A tryptophan in a surface loop marked the binding site on the target, a TlpA family protein disulfide reductase from Pseudoroseomonas. The binder was a 70-residue minibinder. All structures and binding effects reported here were model predictions, and experiments might show otherwise.

Target sequence: MAATSKLTPSDPKPLPPLNFTDAEGKPYDLGAFAGQALLVNLWATWCAPCVKEMPALDRAQEVLKAEGWTVLPLSSDRGGRPQVEGFYQRTGLKNLGIWLDPKGECARAVKARGLPTSLIVDREGREVARLEGEAEWDAPAMLEALRNLVKGG

Starting binder: DEEFIRRLIGDPGEAEAFIRLMREFELASLNAALEAGYFLEGFTEEERTPAVREFFRLFLIARRRLAARQ

Computed backbone of the complex, before any changes:
């Protein structure tokens, strides 16, 4: 896992196919979110730094929802829904959906080096930045950086 | 979990290396380390950093030893 958290911008680039499900097992890909900016967060309940940042992700979603953003936390928990749902219930998170990738296929597809890894996706579905490790996602400077990253798309 | 991990792996050098890598990766328990190992199984050796490769090798030892205790 990376020791340093740092948002790393890049030229917009396409993402490989990412396949995951909602809480009911319905299949999804990023096309379901076309037109929205995305914070795709790769995480698991057994990952301490992932868990540490989840409240900040929850608050960031609350702030950014009206601006056409979705925070998309994709769980690699092998137990699926019960593990994620239990975590949300214990921690009182209110603004995040349950999104499941129990085989870790999305993390592998984007060549994540560890968890957590977050991808910033513009409104055209392209990766424009990523951050390895935890972050204070609802900090004002971070929110402004996110807005600037997707300003043209 | 550290004392159990030492008894589980047996070899002192490998046990201490596993414990050190668990701390580096912020894996707070043996269960978390095993889940990380299962997560890593989906990656090739080429996709792993040297530290992750060492962790994965030690995970395989730990998993084999746990299976043998049945």
């Amino acid at each position: 896992m990376a020791a340093t958290s740092k948002l790393t911008p890049s030229d917009p680039k396409p993402l490989p196919p990412l396949n995951f499900t909602d809480a009911e097992g319905k299949p999804y890909d990023l096309g379901a979110f076309a037109g929205q900016a995305l914070l795709v967060n790769l995480w698991a309940t057994w990952c301490a730094p992932c868990v540490k940042e989840m409240p900040a992700l929850d608050r960031a979603q609350e702030v950014l929802k009206a601006e056409g953003w979705t925070v998309l936390p994709l769980s690699s928990d092998r137990g699926g829904r019960p593990q994620v749902e239990g975590f949300y219930q214990r921690t009182g998170l209110k603004n995040l959906g349950i999104w499941l990738d129990p085989k870790g296929e999305c993390a592998r597809a984007v060549k994540a080096r560890g968890l957590p890894t977050s991808l910033i996706v513009d409104r055209e579905g392209r990766e424009v930045a990523r951050l390895e490790g935890e972050a204070e996602w609802d900090a004002p400077a971070m929110l402004e950086a996110l807005r600037n990253l997707v300003k043209g798309g | 979990d550290e004392e159990f991990i030492r008894r589980l792996i047996g070899d002192p050098g490998e046990a201490e290396a596993f414990i050190r890598l668990m701390r580096e990766f912020e894996l707070a328990s043996l269960n978390a380390a095993l889940e990380a190992g299962y997560f890593l199984e989906g990656f090739t050796e080429e996709e792993r950093t040297p530290a992750v490769r060492e962790f994965f090798r030690l995970f395989l030892i730990a998993r084999r030893r746990l299976a043998a205790r049945q």

At the outset, that tryptophan, target Trp46, contacted binder Leu27, Glu35, Ala36 and Phe39. Binder Glu35 and Tyr38 met target Arg78, binder Glu26 lay against target Pro49, and binder Gly42 and Phe43 reached target Arg108. Each mutant was built from and compared with the baseline, the best design up to that point.

The first mutant was Phe43→Tyr/Ala67→Arg. Phe43, in a binder loop, had rested on target Ala107 and Arg108, while Ala67 in helix 4 had no steady target contact. In silico, affinity improved, and this mutant became the baseline. Tyr43 stayed against Arg108 and hydrogen-bonded to the backbone of target Ala112. Since Arg67 also made no steady contact, the new hydroxyl was the likelier cause, although the mutations were not separated.

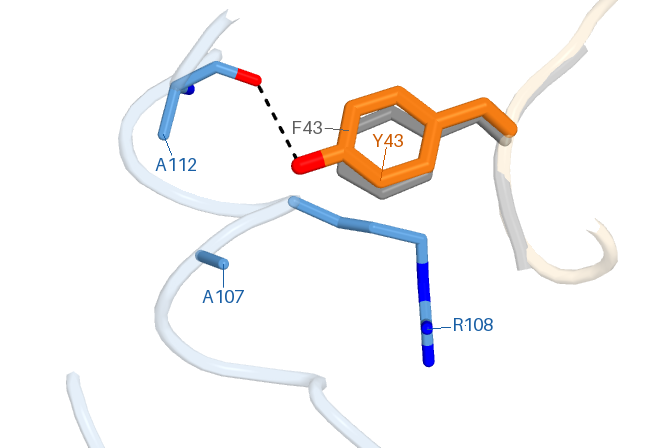
Phe43→Tyr near target Ala107, Arg108 and Ala112, with the old side chain in gray, the new one in orange and target residues in blue. Each close-up shows one of several predicted models, with close polar atoms joined by dashes; the description keeps to bonds found in a majority of the models.

Ala36→Leu/Phe39→Leu altered helix 3, where Ala36 had touched target Trp46 and Phe39 had sat among Trp46, Ser76, Ala107 and Leu115. The model suggested that the pair severely hindered recognition. Both leucines contacted Trp46, and Leu39 kept Leu115 but exchanged Ser76 and Ala107 for Gly104. Binder Tyr43 gained a hydrogen bond to the Ala107 backbone. Leucine may have filled the space less well than a flat ring, or crowded position 36.

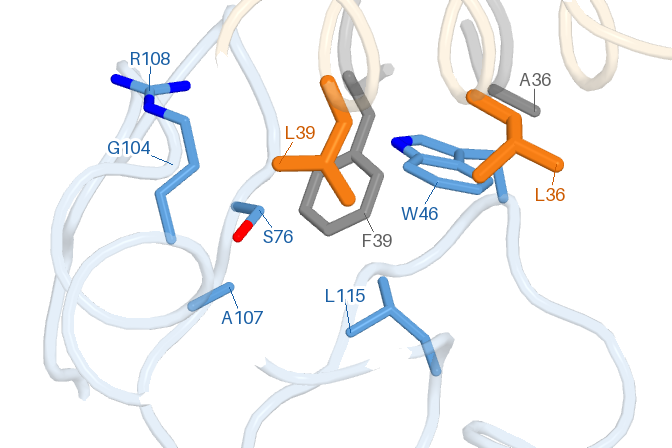
Phe39→Leu/Ala36→Leu with target Trp46, Ser76, Ala107 and Leu115.

Glu26→Gln/Glu47→Met replaced two loop glutamates, the former lying against target Pro49 and the latter only grazing target Lys111. With these mutations in place, predicted binding rose, and both were carried forward. Gln26 retained the Pro49 contact, and Met47 settled against target Arg108. A neutral amide may have suited the nonpolar proline better, and methionine could have covered the aliphatic stem of the arginine. Their individual contributions were unresolved.

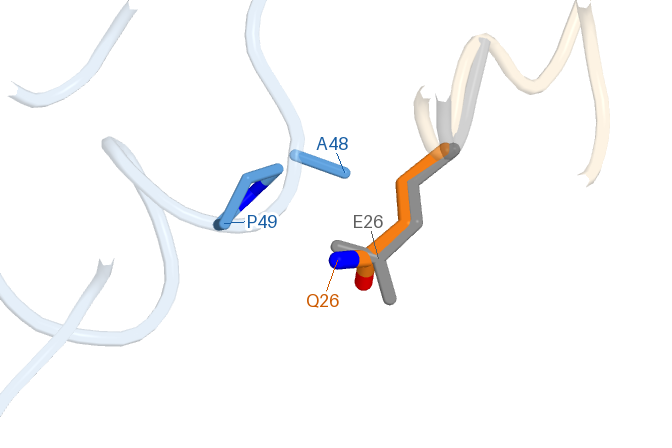
Glu26→Gln beside target Ala48 and Pro49.

Phe39→Val/Gly42→Tyr changed the ring next to target Trp46 and the helix 3 glycine whose backbone had hydrogen-bonded to target Arg108. The computed outcome was a large loss, and the model could not place the binder reliably. Valine may have left a cavity, while tyrosine may have obstructed the close approach that glycine allowed.

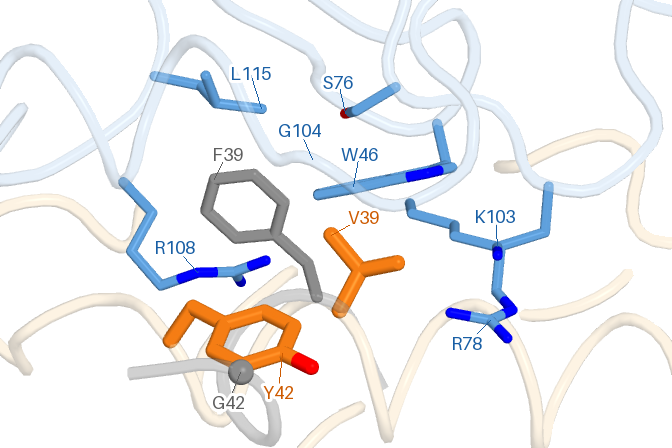
Phe39→Val/Gly42→Tyr with target Trp46, Ser76, Arg108 and Leu115.

Glu35→Arg reversed the charge of a helix 3 residue that had leaned on target Trp46 and formed a salt bridge with target Arg78. This mutant was expected to bind far worse, and its position on the target was uncertain. The likely reason was that an attraction to Arg78 had been replaced by repulsion between like charges.

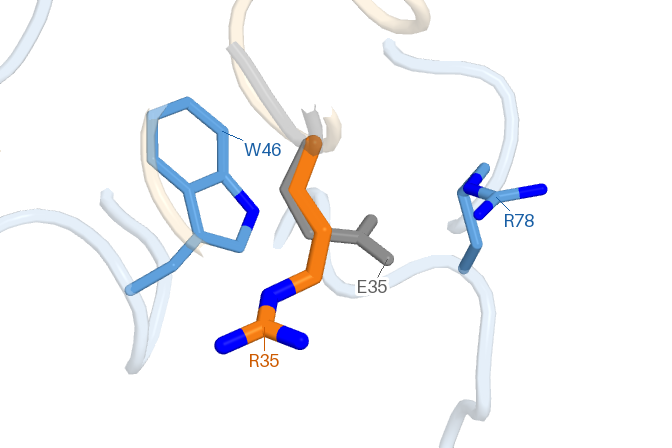
Glu35→Arg overlaid on the baseline pose, with target Trp46 and Arg78.

Ala36→Val/Phe39→Gly enlarged one neighbor of target Trp46 and removed the side chain of another, which had also reached Ser76, Ala107 and Leu115. Modelled affinity declined sharply, and no dependable complex emerged. Glycine presumably left the space between those residues empty, and both glycine and β-branched valine tend to destabilize helices.

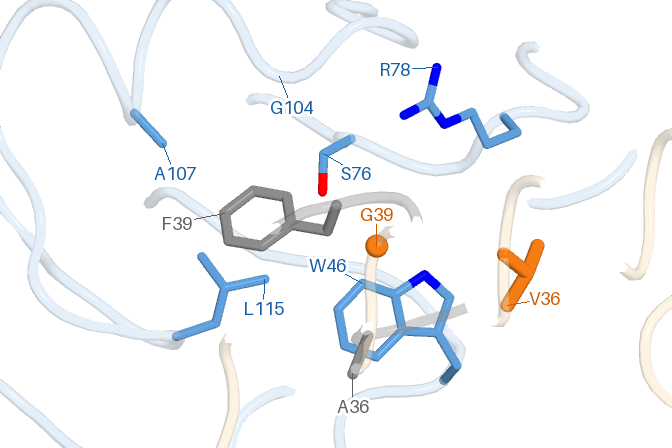
Phe39→Gly/Ala36→Val with target Trp46, Ser76, Ala107 and Leu115.

Tyr43→Leu replaced the loop residue that had lain on target Arg108 and hydrogen-bonded to the Ala112 backbone. According to the model, recognition was greatly impaired. Leu43 still touched Arg108, but the hydrogen bond was gone. This single mutation suggested that nonpolar contact alone was insufficient here, although it did not distinguish the value of the ring from that of its hydroxyl.

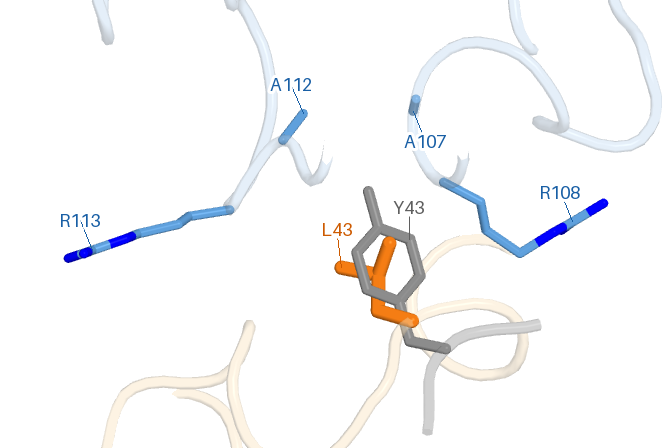
Tyr43→Leu near target Ala107, Arg108, Ala112 and Arg113.

Ala36→Phe/Val52→Tyr introduced aromatic rings where Ala36 had contacted target Trp46 and where Val52, in helix 4, had only brushed target Arg113. With both in place, predicted binding fell. Phe36 remained against Trp46, while Tyr52 contacted Arg113 and Gly114 and hydrogen-bonded to the Arg113 backbone. These added contacts did not explain the decline, though either ring may have been too bulky for its position.

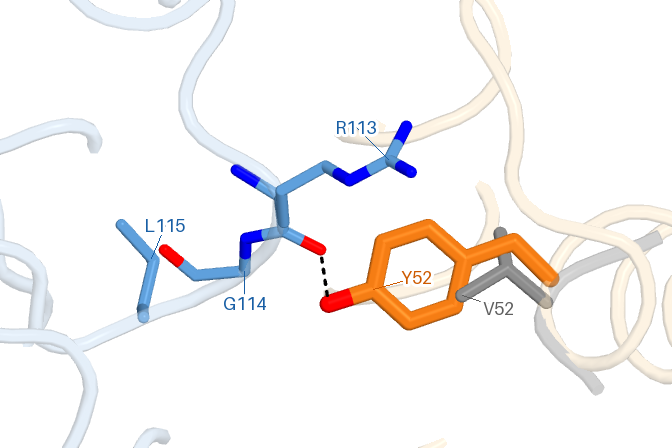
Val52→Tyr beside target Arg113, Gly114 and Leu115.

Gln26→Asn/Met47→Pro changed the loop residues that had rested on target Pro49 and Arg108, respectively. Relative to the baseline, the computed result was a heavy loss, with no trustworthy binding geometry. The shorter asparagine may have fallen short of Pro49, and proline may have both forfeited the Arg108 contact and distorted the binder loop.

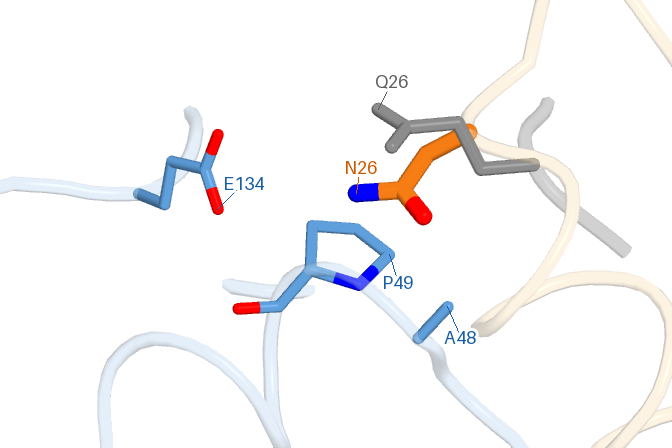
Gln26→Asn superimposed on the baseline pose, with target Ala48, Pro49 and Glu134.

Glu35→Gln/Phe39→Ile altered two contacts of target Trp46, the salt-bridge partner of Arg78 and the ring that extended to Leu115. The model indicated that this mutant probably bound much less well, and it gave no reliable placement. Glutamine preserved the shape of glutamate without its charge, and isoleucine preserved hydrophobicity without a flat face, so either could have been responsible.

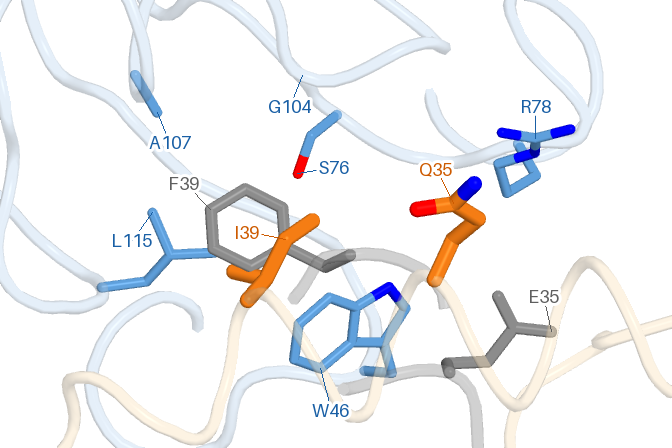
Phe39→Ile/Glu35→Gln with target Trp46, Ser76, Arg78 and Leu115.

Glu35→Leu/Gly42→Asn changed the helix 3 residues that had engaged target Arg78 through a salt bridge and target Arg108 through the binder backbone. In silico, affinity dropped steeply, and the arrangement of the complex was left in doubt. Leucine could not pair with the charge of Arg78, and a side chain at position 42 may have disturbed the approach to Arg108.

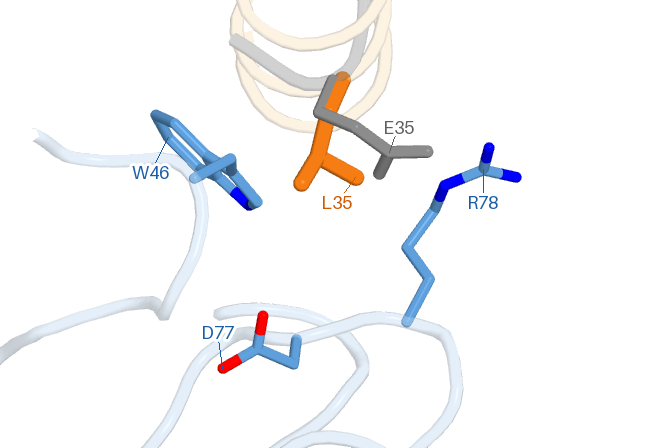
Glu35→Leu laid onto the baseline pose, with target Trp46, Asp77 and Arg78.

Val52→Gln placed a longer, polar side chain at the helix 4 position that had scarcely reached target Arg113. The model suggested that it enhanced recognition, and the mutant became the baseline. Gln52 hydrogen-bonded to the Arg113 backbone, which valine's side chain could not do. Tyr52 had also bonded to that backbone, so the earlier decline plausibly arose from its bulk or from the accompanying Phe36.

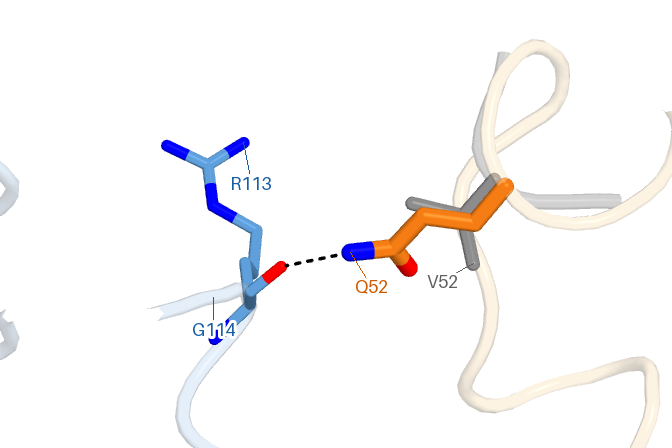
Val52→Gln beside target Arg113 and Gly114.

Gln26→Met/Phe39→Ile replaced the amide on target Pro49 and the ring among Trp46, Ser76, Ala107 and Leu115. With this pair in place, predicted binding fell markedly, and the model did not settle on a bound position. Ile39 had now given this result with two different partner mutations, which pointed toward loss of the ring and left the effect of Met26 unknown.

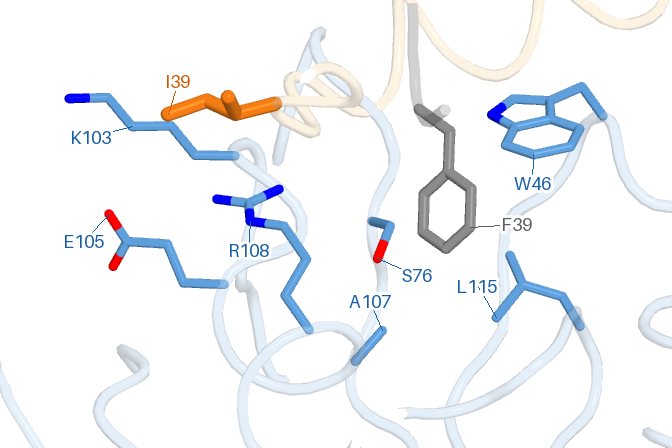
Phe39→Ile overlaid on the baseline pose, with target Trp46, Ser76, Ala107 and Leu115.

Phe39→Tyr/Tyr43→Asn added a hydroxyl to the ring beside target Trp46 and shortened the residue that had contacted Arg108 and the Ala112 backbone. The modelled outcome was a substantial loss. Tyr39 kept the same neighbors as phenylalanine, whereas Asn43 lost the hydrogen bond and hardly reached Arg108. This implicated position 43, consistent with the Leu43 mutant, although a cost from burying the Tyr39 hydroxyl could not be excluded.

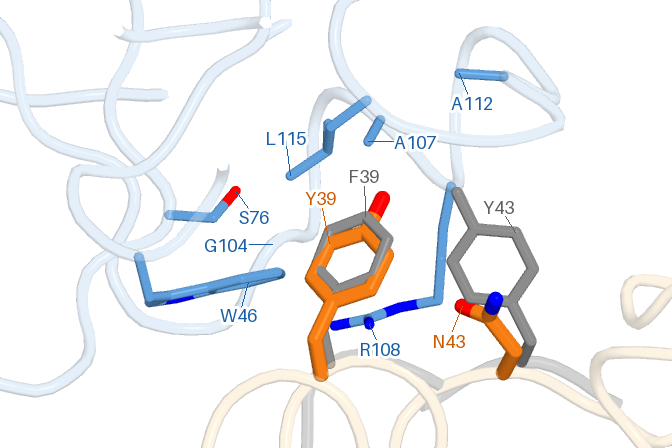
Phe39→Tyr/Tyr43→Asn with target Trp46, Arg108, Ala112 and Leu115.

Tyr38→Phe/Tyr43→Phe removed the hydroxyls from Tyr38, which had lain against target Arg78, and Tyr43, which had met Arg108 and Ala112. This mutant was predicted to bind far worse. The binder shifted on the target, with Phe38 still on Arg78 and Phe43 now touching Ala107, Ala112 and Arg113 without the hydrogen bond. That bond may have helped to hold the binder in register, but the Tyr38 hydroxyl could also have mattered.

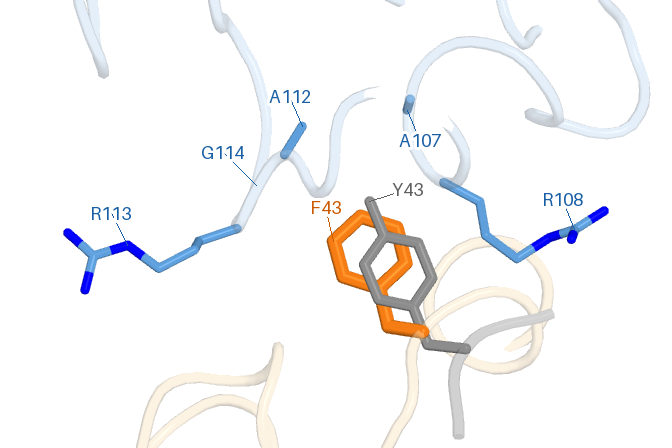
Tyr43→Phe among target Ala107, Arg108, Ala112 and Arg113.

Glu35→Lys put a flexible, positive side chain in place of the glutamate that had contacted target Trp46 and paired with Arg78. Computed affinity declined greatly, and the binder could not be positioned with confidence. The result matched that of Glu35→Arg and supported the inference that Arg78 favored a negatively charged partner.

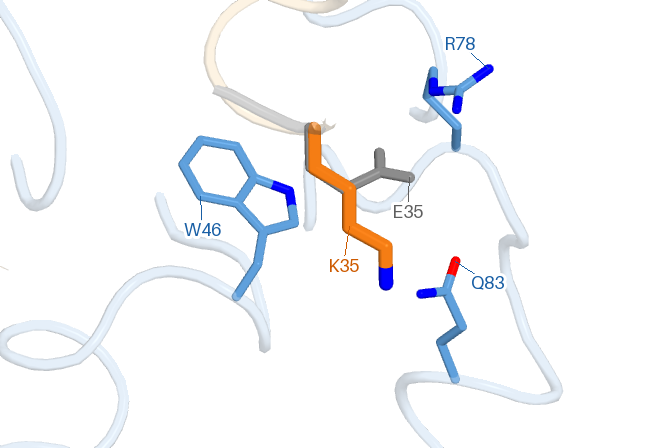
Glu35→Lys superimposed on the baseline pose, with target Trp46, Arg78 and Gln83.

The best design overall carried Glu26→Gln/Phe43→Tyr/Glu47→Met/Val52→Gln/Ala67→Arg. It was predicted to bind far better than the starting binder, and its interface was modelled with confidence.

Final binder: DEEFIRRLIGDPGEAEAFIRLMREFQLASLNAALEAGYFLEGYTEEMRTPAQREFFRLFLIARRRLRARQ

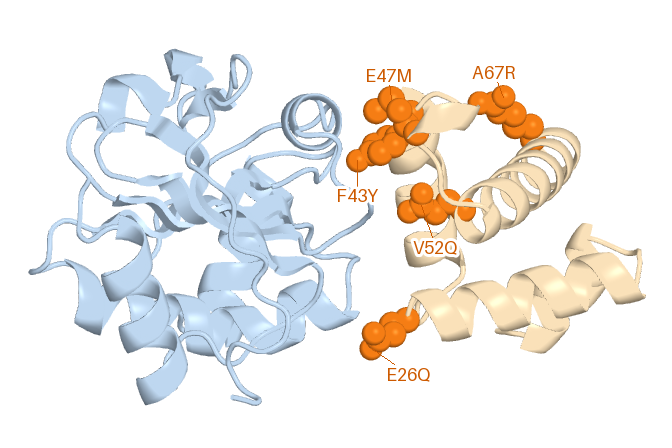
The final complex, with the target in pale blue, the binder in pale orange and side chains that differ from the start as orange spheres.

Taken together, the predictions favored a binder that preserved helix 3 against target Trp46 and Arg78. Position 35 called for a negative charge facing Arg78, and position 39 for phenylalanine among Trp46, Ser76, Ala107 and Leu115. Small residues, Ala36 against Trp46 and Gly42 near Arg108, were the safest choices, although positions 36, 39 and 42 were never varied alone. Binder Leu27 and Tyr38 completed this core.

Around it, the predictions favored side chains able to hydrogen-bond to the target backbone, namely tyrosine at 43 for Ala112 and glutamine at 52 for Arg113. Neutral Gln26 on target Pro49 and Met47 along target Arg108 were favored as a pair. The changes to avoid were a positive charge at 35 and leucine at 43 and, on the less direct evidence of combined mutations, an uncharged residue at 35, loss of the ring at 39, other replacements of Tyr43, and added bulk at 36 or 42.